The target was the ferredoxin component of carbazole 1,9a-dioxygenase from Sphingomonadales.

Target sequence: MTRHRLATLDDVPETGSKAFDVDGRSVLVCRSSAGVFAIENMCSHAYALLEGGKVKGPYIFCPLHGIRFNMRDGTPNGTLTKKPIAVYETELIGDEIYADIPND

Starting minibinder sequence: MANLSKKTQDLINWLKEKDPDYIDRFLKEFEKLIEAGEGSLEDLAPLIKDFAAVMKFFDETGKEPKEEDIEEYEAQ

The predicted pose of the binder on its target:
């Protein structure tokens, strides 16, 4: 695990998301009423990026398949997939967003 | 889109009032998945119910739902 400074709050829509490249890994930073999250930018069901999915509270909905993922633990809802997505530990220091990203 | 139950169609209509851009985009993309053999109509109704339950809970309470709250709203 290496701690990365990903962005400032202004870089991410107040209710929405933005993808950032961290050493070749696409990390999606999400903001909502539930806080700031950093997750893997790939729906675990198939081939879809999660960027552009609807963010509501602690949840993101895959824009292609509509699967609800809990951004706190990466767990999916429903029967289309049981494979969780990666969730990265985040910290907000002032307006700067940090996340702990696995080393290759 | 194939025939959906009246309950599911009512939920879609309600979602179109609340977030028309997202629900219209989702339905168009899901139709393409069905045509490509990567999804089925049987998968759509639970997804609509789940999304609507989350949205209704927020709309009615202004609070973040827990999983049990979502399950309760889906059962209605």
């Amino acid at each position: 695990m290496t701690r990365h400074r990903l962005a400032t709050l202004d870089d991410v829509p107040e209710t929405g998301s933005k993808a950032f490249d961290v050493d070749g890994r696409s990390v999606l930073v999400c903001r909502s009423s539930a806080g700031v999250f950093a997750i893997e930018n790939m729906c675990s069901h198939a081939y879809a990026l999660l960027e552009g999915g609807k963010v509501k509270g602690p949840y993101i909905f895959c824009p292609l398949h509509g699967i609800r993922f809990n951004m706190r633990d990466g767990t999916p809802n429903g029967t289309l997939t049981k494979k969780p997505i990666a969730v990265y530990e985040t910290e907000l220091i002032g307006d700067e967003i940090y996340a702990d990203i696995p080393n290759d | 889109m194939a025939n959906l139950s009246k309950k599911t169609q009512d939920l879609i209509n309600w979602l179109k009032e609340k977030d028309p851009d997202y629900i219209d985009r989702f339905l168009k993309e899901f139709e393409k998945l069905i045509e490509a053999g990567e999804g089925s109509l049987e998968d759509l109704a639970p997804l609509i119910k789940d999304f609507a339950a989350v949205m209704k809970f927020f709309d009615e309470t202004g609070k973040e739902p827990k999983e049990e709250d979502i399950e309760e709203y889906e059962a209605q």

All structures and binding effects described here came from computation, not from measurement.

## Design 1: positions 26 and 64

Binding was predicted to be severely impaired when binder Phe26 and Glu64 were both mutated to Tyr. In the starting design, Phe26 lay against target His65 and Gly66, while Glu64, in a loop, touched target Pro58 and formed a salt bridge with target Arg72. The variant could not be placed reliably on the target. Loss of the salt bridge was a plausible cause, but the mutations were not separated. The starting design remained the parent sequence.

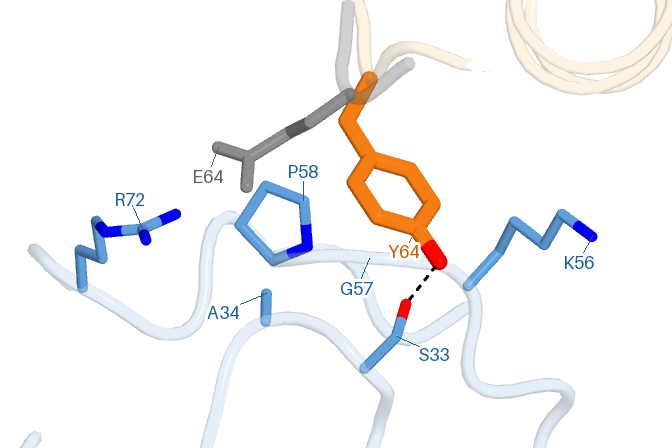
Binder Glu64 to Tyr, with the old side chain in gray, the new one in orange and target residues, including Pro58 and Arg72, in blue. The close-ups each come from a single predicted structure, whose polar contacts are dashed; the text counts only contacts that most of the models share.

## Design 2: positions 33 and 64

Introduced together, Leu33 to Trp and Glu64 to Tyr greatly weakened predicted binding. Leu33, on the binder's second helix, had rested on target Leu64 and His65. No dependable complex emerged, so crowding by the large indole could not be distinguished from loss of the charge at position 64. Neither mutation was kept.

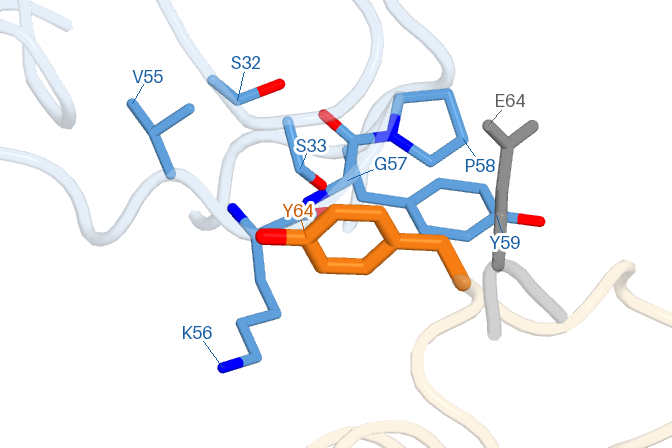
Binder Glu64 to Tyr, superimposed on the parent's pose, near target Lys56, Gly57, Pro58 and Tyr59.

## Design 3: positions 33 and 43

Under Leu33 to Ala and Asp43 to Glu, the modelled interface became neither stronger nor weaker. Ala33 still touched target His65 but no longer reached target Leu64, and Glu43, on the third helix, maintained the contact with target Leu80. A full leucine side chain at position 33 thus appeared dispensable in this pairing. The parent sequence was retained.

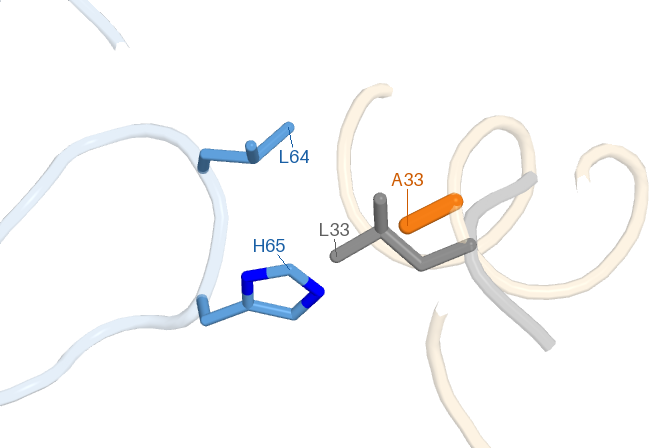
Binder Leu33 to Ala beside target Leu64 and His65.

## Design 4: position 65

Once the binder took on Pro65 to Tyr, its predicted engagement with the target was impaired. The backbone of this loop proline had formed a hydrogen bond with target Tyr59, whereas the variant had no well-defined binding mode. Proline restricts backbone rotation and may have held the loop in shape for that bond. It was left in place.

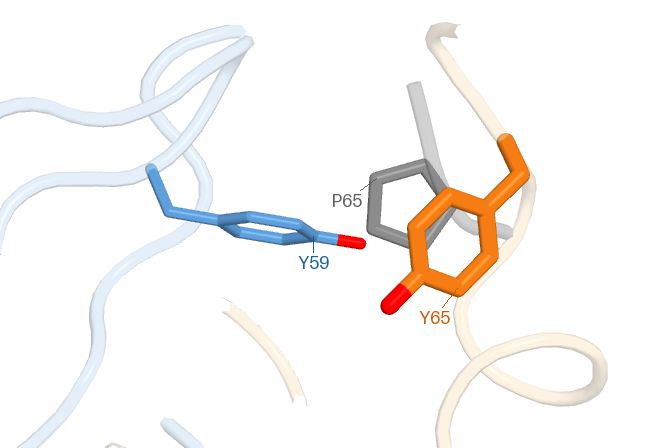
Binder Pro65 to Tyr beside target Tyr59.

## Design 5: positions 25 and 70

The variant with Arg25 to Leu and Ile70 to Trp was computed to be a far weaker binder than the parent sequence. Arg25 had donated a hydrogen bond to the backbone of target Gly52, and Ile70, on the fourth helix, had lain against target Tyr59 and Arg68. A leucine side chain cannot make that bond, and tryptophan may have been too bulky, but the complex was too uncertain to confirm either explanation. Both mutations were discarded.

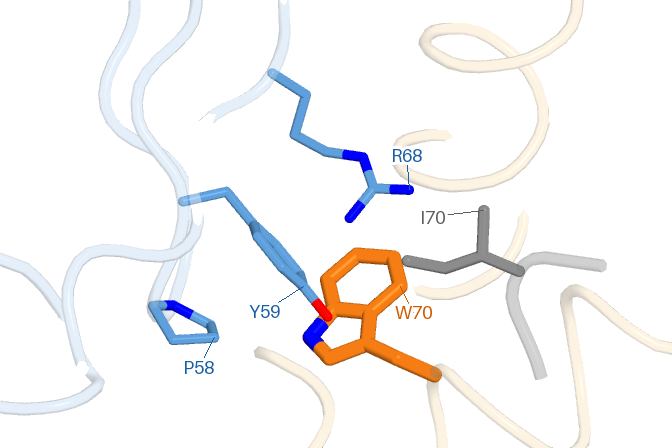
Binder Ile70 to Trp, overlaid on the parent's pose, with target Pro58, Tyr59 and Arg68.

## Design 6: position 22

For Tyr22 to Phe, the computed verdict was an improved binder. On the second helix, Tyr22 had touched target Gly53 and Lys54 and hydrogen-bonded to the backbone of target Cys62. Phenylalanine gave up that bond, kept the other contacts and added target Phe61 and Pro63. Elsewhere, binder Asp50 and Val54 lost their packing against target Arg68 and Lys56, respectively. Because the mutation was made alone, the result suggested that nonpolar packing was worth more than the hydroxyl's bond in this background. This design became the parent sequence.

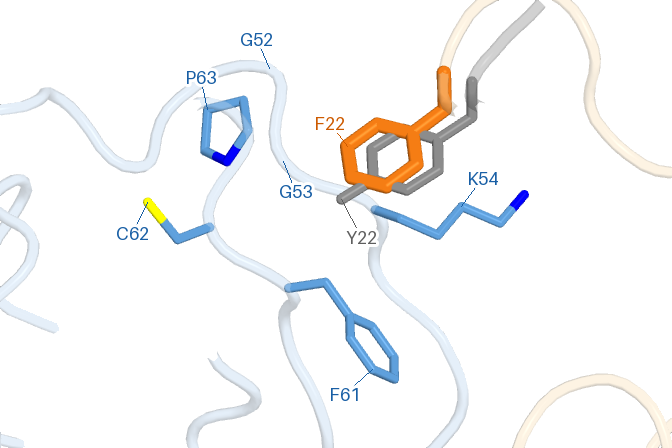
Binder Tyr22 to Phe among target Gly53, Lys54, Phe61, Cys62 and Pro63.

## Design 7: positions 51 and 64

Predicted binding under Phe51 to Asp and Glu64 to Arg was greatly impaired. Phe51, on the third helix, had packed against target Lys54 and Phe61. The variant gave no trustworthy structure of the complex, but either change could have been costly: aspartate put a charge at a nonpolar contact, and arginine reversed the charge that had paired with target Arg72. The parent sequence was unchanged.

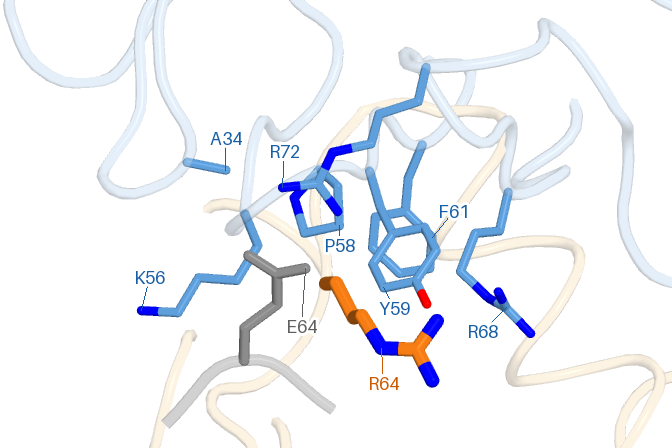
Binder Glu64 to Arg, placed on the parent's pose, near target Pro58, Tyr59 and Arg72.

## Design 8: positions 26 and 46

When introduced into the binder, Phe26 to Met and Pro46 to Ala improved predicted binding. Met26 remained against target His65 and Gly66 but lacked the parent's contact with target Leu64. Position 46 made no persistent target contact in either form. Binder Phe30 now reached target His65 and Leu80, and binder Leu33 reached target His45, although binder Asp19, Arg25 and Leu47 gave up interactions. Flexible methionine may have let the second helix settle differently, or removing proline may have steadied the third. Both mutations were carried forward.

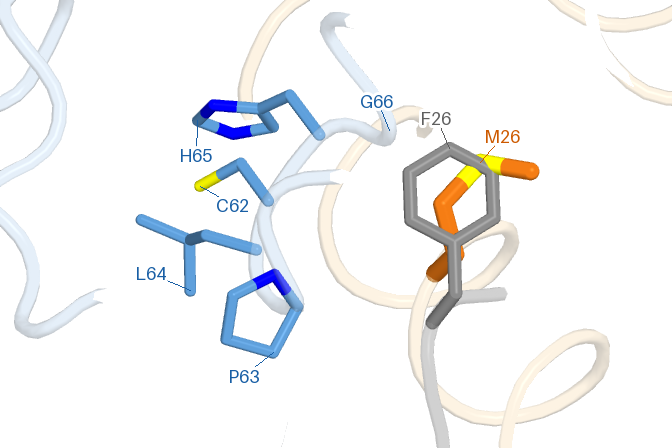
Binder Phe26 to Met beside target Leu64, His65 and Gly66.

## Design 9: positions 22 and 43

With Phe22 to Leu and Asp43 to His, the modelled interface became weaker. Leu22 kept target Lys54 and Pro63 but lost target Gly53 and Phe61. His43 touched target Thr79 and Leu80 without the aspartate's hydrogen bond to that threonine. The salt bridge from binder Asp19 to target Lys54 also disappeared. New packing by binder Leu47 and Asp50 apparently did not compensate, and neither mutation was adopted.

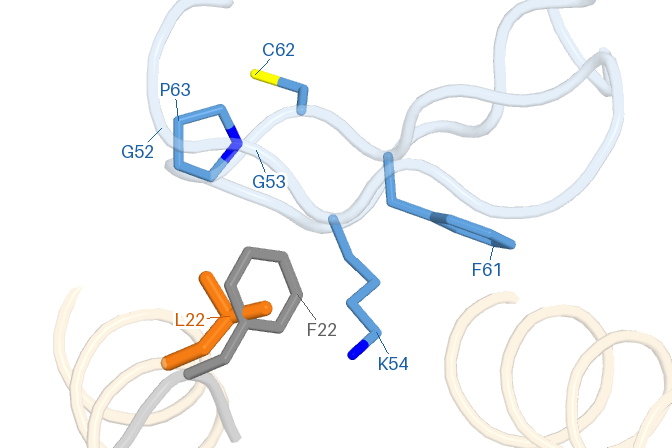
Binder Phe22 to Leu among target Gly53, Lys54, Phe61 and Pro63.

## Design 10: positions 30 and 58

When the binder acquired Phe30 to Asn and Phe58 to Met, its predicted engagement was enhanced. Asn30, on the second helix, lost target Leu80 but stayed against target His65 and formed a hydrogen bond to its backbone. Met58, on the third helix, kept target Lys56 and released target Gly57, while binder Val54 regained its contact with that lysine. An amide is well suited to pairing with exposed backbone, which might explain the gain, although its contribution was not isolated. Both mutations entered the parent sequence.

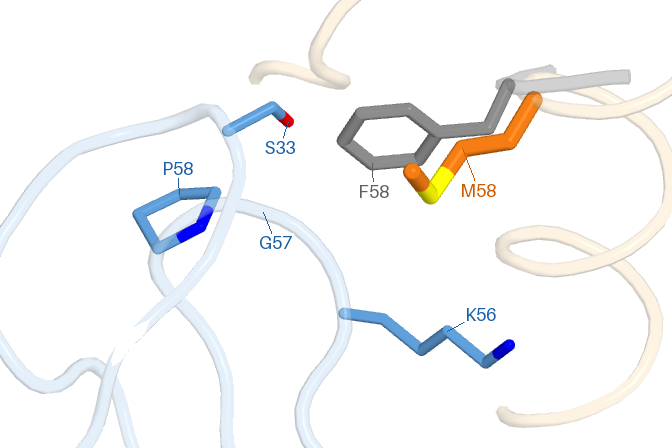
Binder Phe58 to Met near target Lys56, Gly57 and Pro58.

## Design 11: positions 22 and 54

Set against the parent sequence, the Phe22 to Arg and Val54 to Met variant was a much weaker predicted binder. Phe22 had nestled among target Lys54, Phe61, Cys62 and Pro63, and Val54 against target Lys56 and Phe61. No reliable bound arrangement was obtained. Arginine may have been repelled by the nearby lysine, or methionine may have overfilled the valine's space. The pair was rejected.

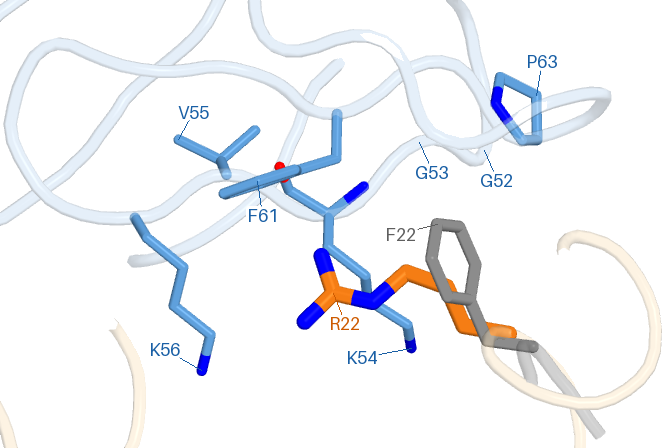
Binder Phe22 to Arg, superimposed on the parent's pose, near target Lys54, Phe61 and Pro63.

## Design 12: position 12

Ile12 to Val yielded a binder computed to be about equivalent. Neither residue, on the first helix, made lasting contact with the target, and the fold appeared to tolerate the slightly smaller side chain. The parent sequence kept Ile12.

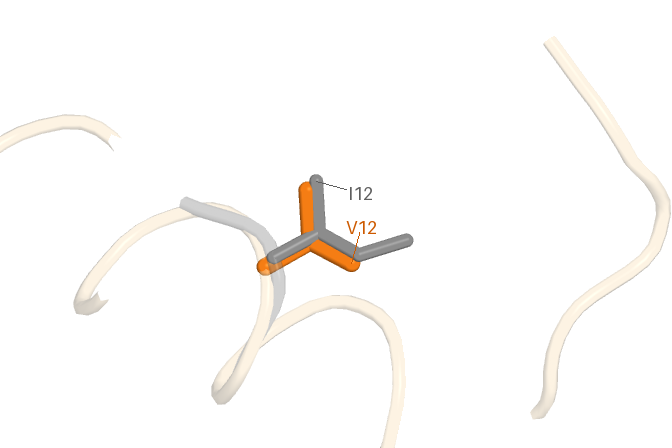
Binder Ile12 to Val, with no target residue near enough to be drawn.

## Design 13: positions 2 and 55

Binding under Ala2 to Ser and Met55 to Thr was predicted to improve. Position 2, in the N-terminal loop, had no stable target contact before or after. Met55, on the third helix, had packed against target Lys56, which threonine only grazed. Meanwhile, binder Phe51 gained contact with that lysine and binder Met58 with target Gly57, while binder Glu67 lost its hydrogen bond to target Tyr59. The shorter side chain may have made room for its neighbours, but the contacts offered no clear explanation. This variant became the parent sequence.

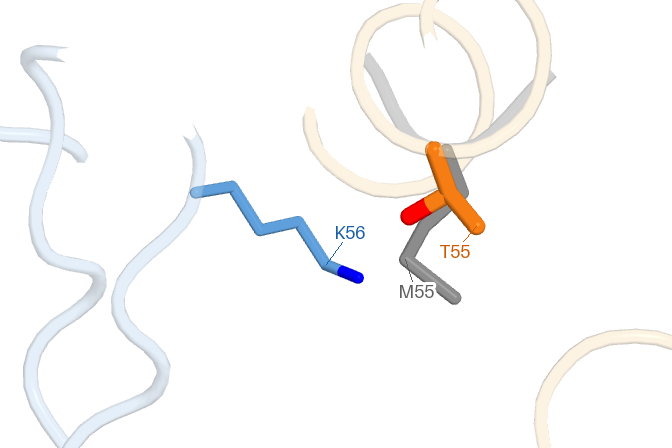
Binder Met55 to Thr beside target Lys56.

## Design 14: positions 29 and 67

Introducing Glu29 to Leu and Glu67 to Gln sharply impaired predicted binding. Leu29 touched target Leu64, as the glutamate had, while Gln67, on the fourth helix, replaced a salt bridge to target Arg68 with a hydrogen bond. Despite some gains elsewhere, binder Asn30 lost packing against target His65, and binder Leu33 against target His45 and Leu80. Either the missing charge pair or a loosened second helix could have been responsible. Both glutamates were retained.

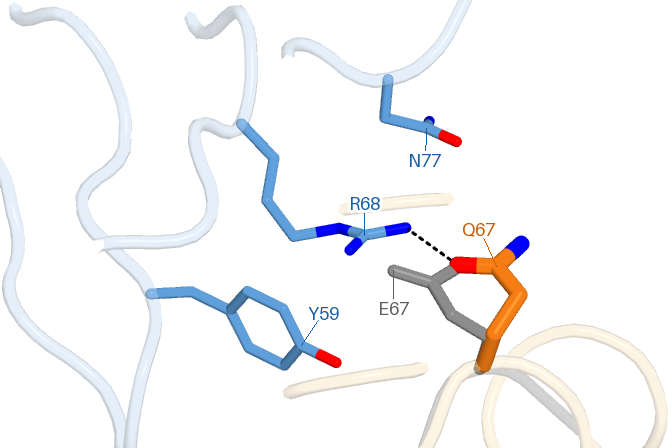
Binder Glu67 to Gln near target Tyr59, Arg68 and Asn77.

## Design 15: positions 51 and 64

Under Phe51 to Ile and Glu64 to Met, the modelled interface became much weaker. Ile51 kept target Phe61 but no longer reached target Lys54 or Lys56. Met64 spread over target Ser33, Ala34, Gly57 and Pro58 at the expense of the salt bridge to target Arg72, and the backbone bond from binder Pro65 to target Tyr59 was lost. Broader packing by the loop evidently did not offset these losses, and the parent sequence stood.

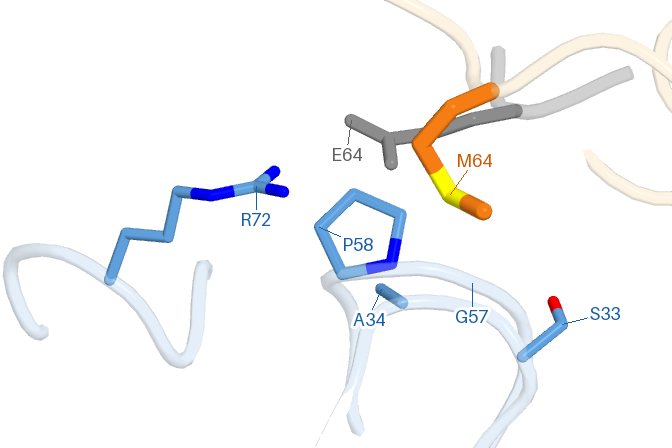
Binder Glu64 to Met with target Ser33, Ala34, Gly57, Pro58 and Arg72.

## Design 16: positions 19 and 22

When the binder took on Asp19 to Glu and Phe22 to Tyr, its predicted engagement was preserved. The longer Glu19, in a loop, kept the salt bridge to target Lys54 and added another to target Lys56. Tyr22 recovered its bond to the backbone of target Cys62 but lost target Phe61. Given Design 6, the added charge pair may have balanced a less favorable ring, although the background had also changed. Neither mutation was kept.

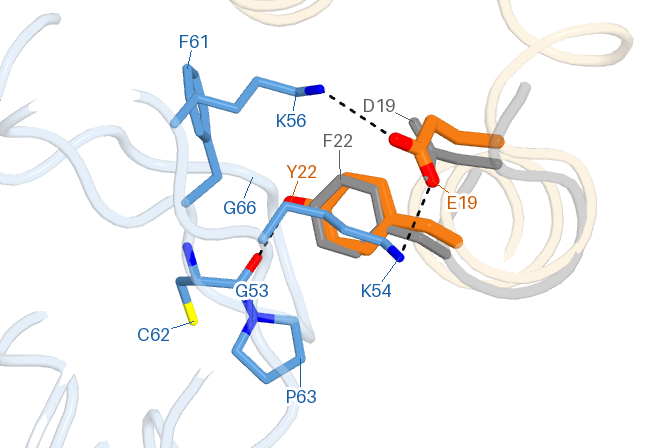
Binder Phe22 to Tyr and Asp19 to Glu near target Lys54, Lys56, Phe61 and Cys62.

## Design 17: positions 51 and 55

The Phe51 to Met and Thr55 to Asp variant was predicted to bind about as well as the parent sequence. Met51 retained target Lys54 and Phe61 but lost target Lys56. Asp55 formed salt bridges with both lysines, yet binder Asp19 lost its own to target Lys54, and binder Lys18 approached the like charge of target Lys56. The electrostatic gains and losses may have cancelled. The variant was not adopted.

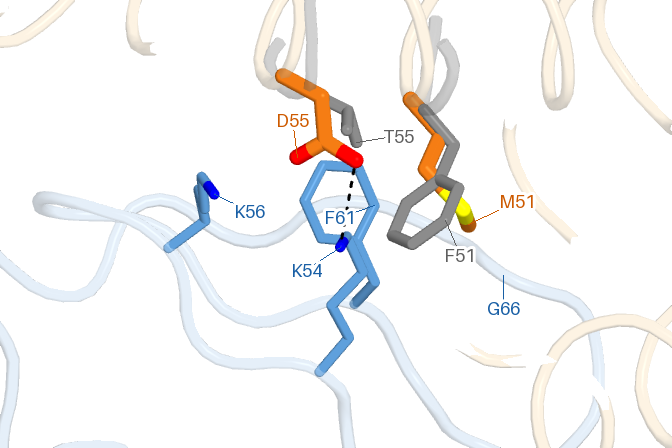
Binder Phe51 to Met and Thr55 to Asp near target Lys54, Lys56 and Phe61.

## The resulting binder

Design 13 was the best overall, with far better predicted binding than the starting design. It carried Ala2 to Ser, Tyr22 to Phe, Phe26 to Met, Phe30 to Asn, Pro46 to Ala, Met55 to Thr and Phe58 to Met.

Final sequence: MSNLSKKTQDLINWLKEKDPDFIDRMLKENEKLIEAGEGSLEDLAALIKDFAAVTKFMDETGKEPKEEDIEEYEAQ

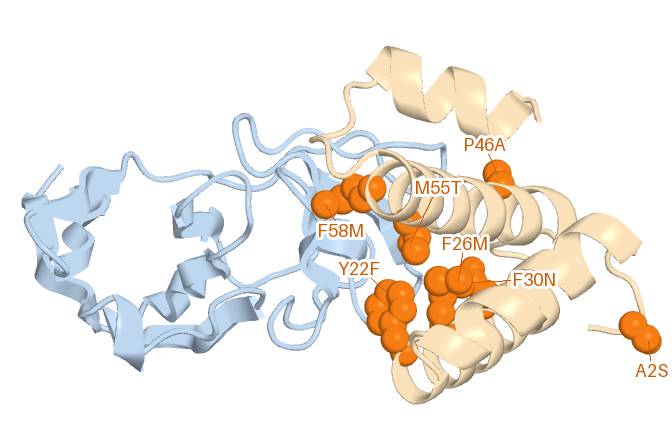
The final complex, with the target in pale blue, the binder in pale orange and side chains that differ from the start as orange spheres.

The predictions favored a nonpolar center, with binder Phe22, Phe51 and Val54 covering target Phe61 and the neighbouring lysines. Phenylalanine had the clearest support at position 22, and methionine was tolerated at 51 alongside Asp55. Around this center they favored acidic side chains facing the target's basic ones: binder Asp19 with target Lys54, binder Asp50 and Glu67 with target Arg68, and binder Glu64 with target Arg72. Binder Met26 and Asn30 suited the loop around target His65, and binder Thr55 and Met58 the region of target Lys56, although each arrived with a second mutation.

The predictions argued against replacing binder Pro65 with tyrosine. Less conclusively, because the mutations were paired, they also disfavored charges at binder positions 22 and 51, tryptophan at 33 or 70, and the combined loss of Glu29 and Glu67. Every design that replaced binder Glu64 fared far worse, though none changed it alone. Overall, the modelled target favored close nonpolar packing bordered by intact salt bridges.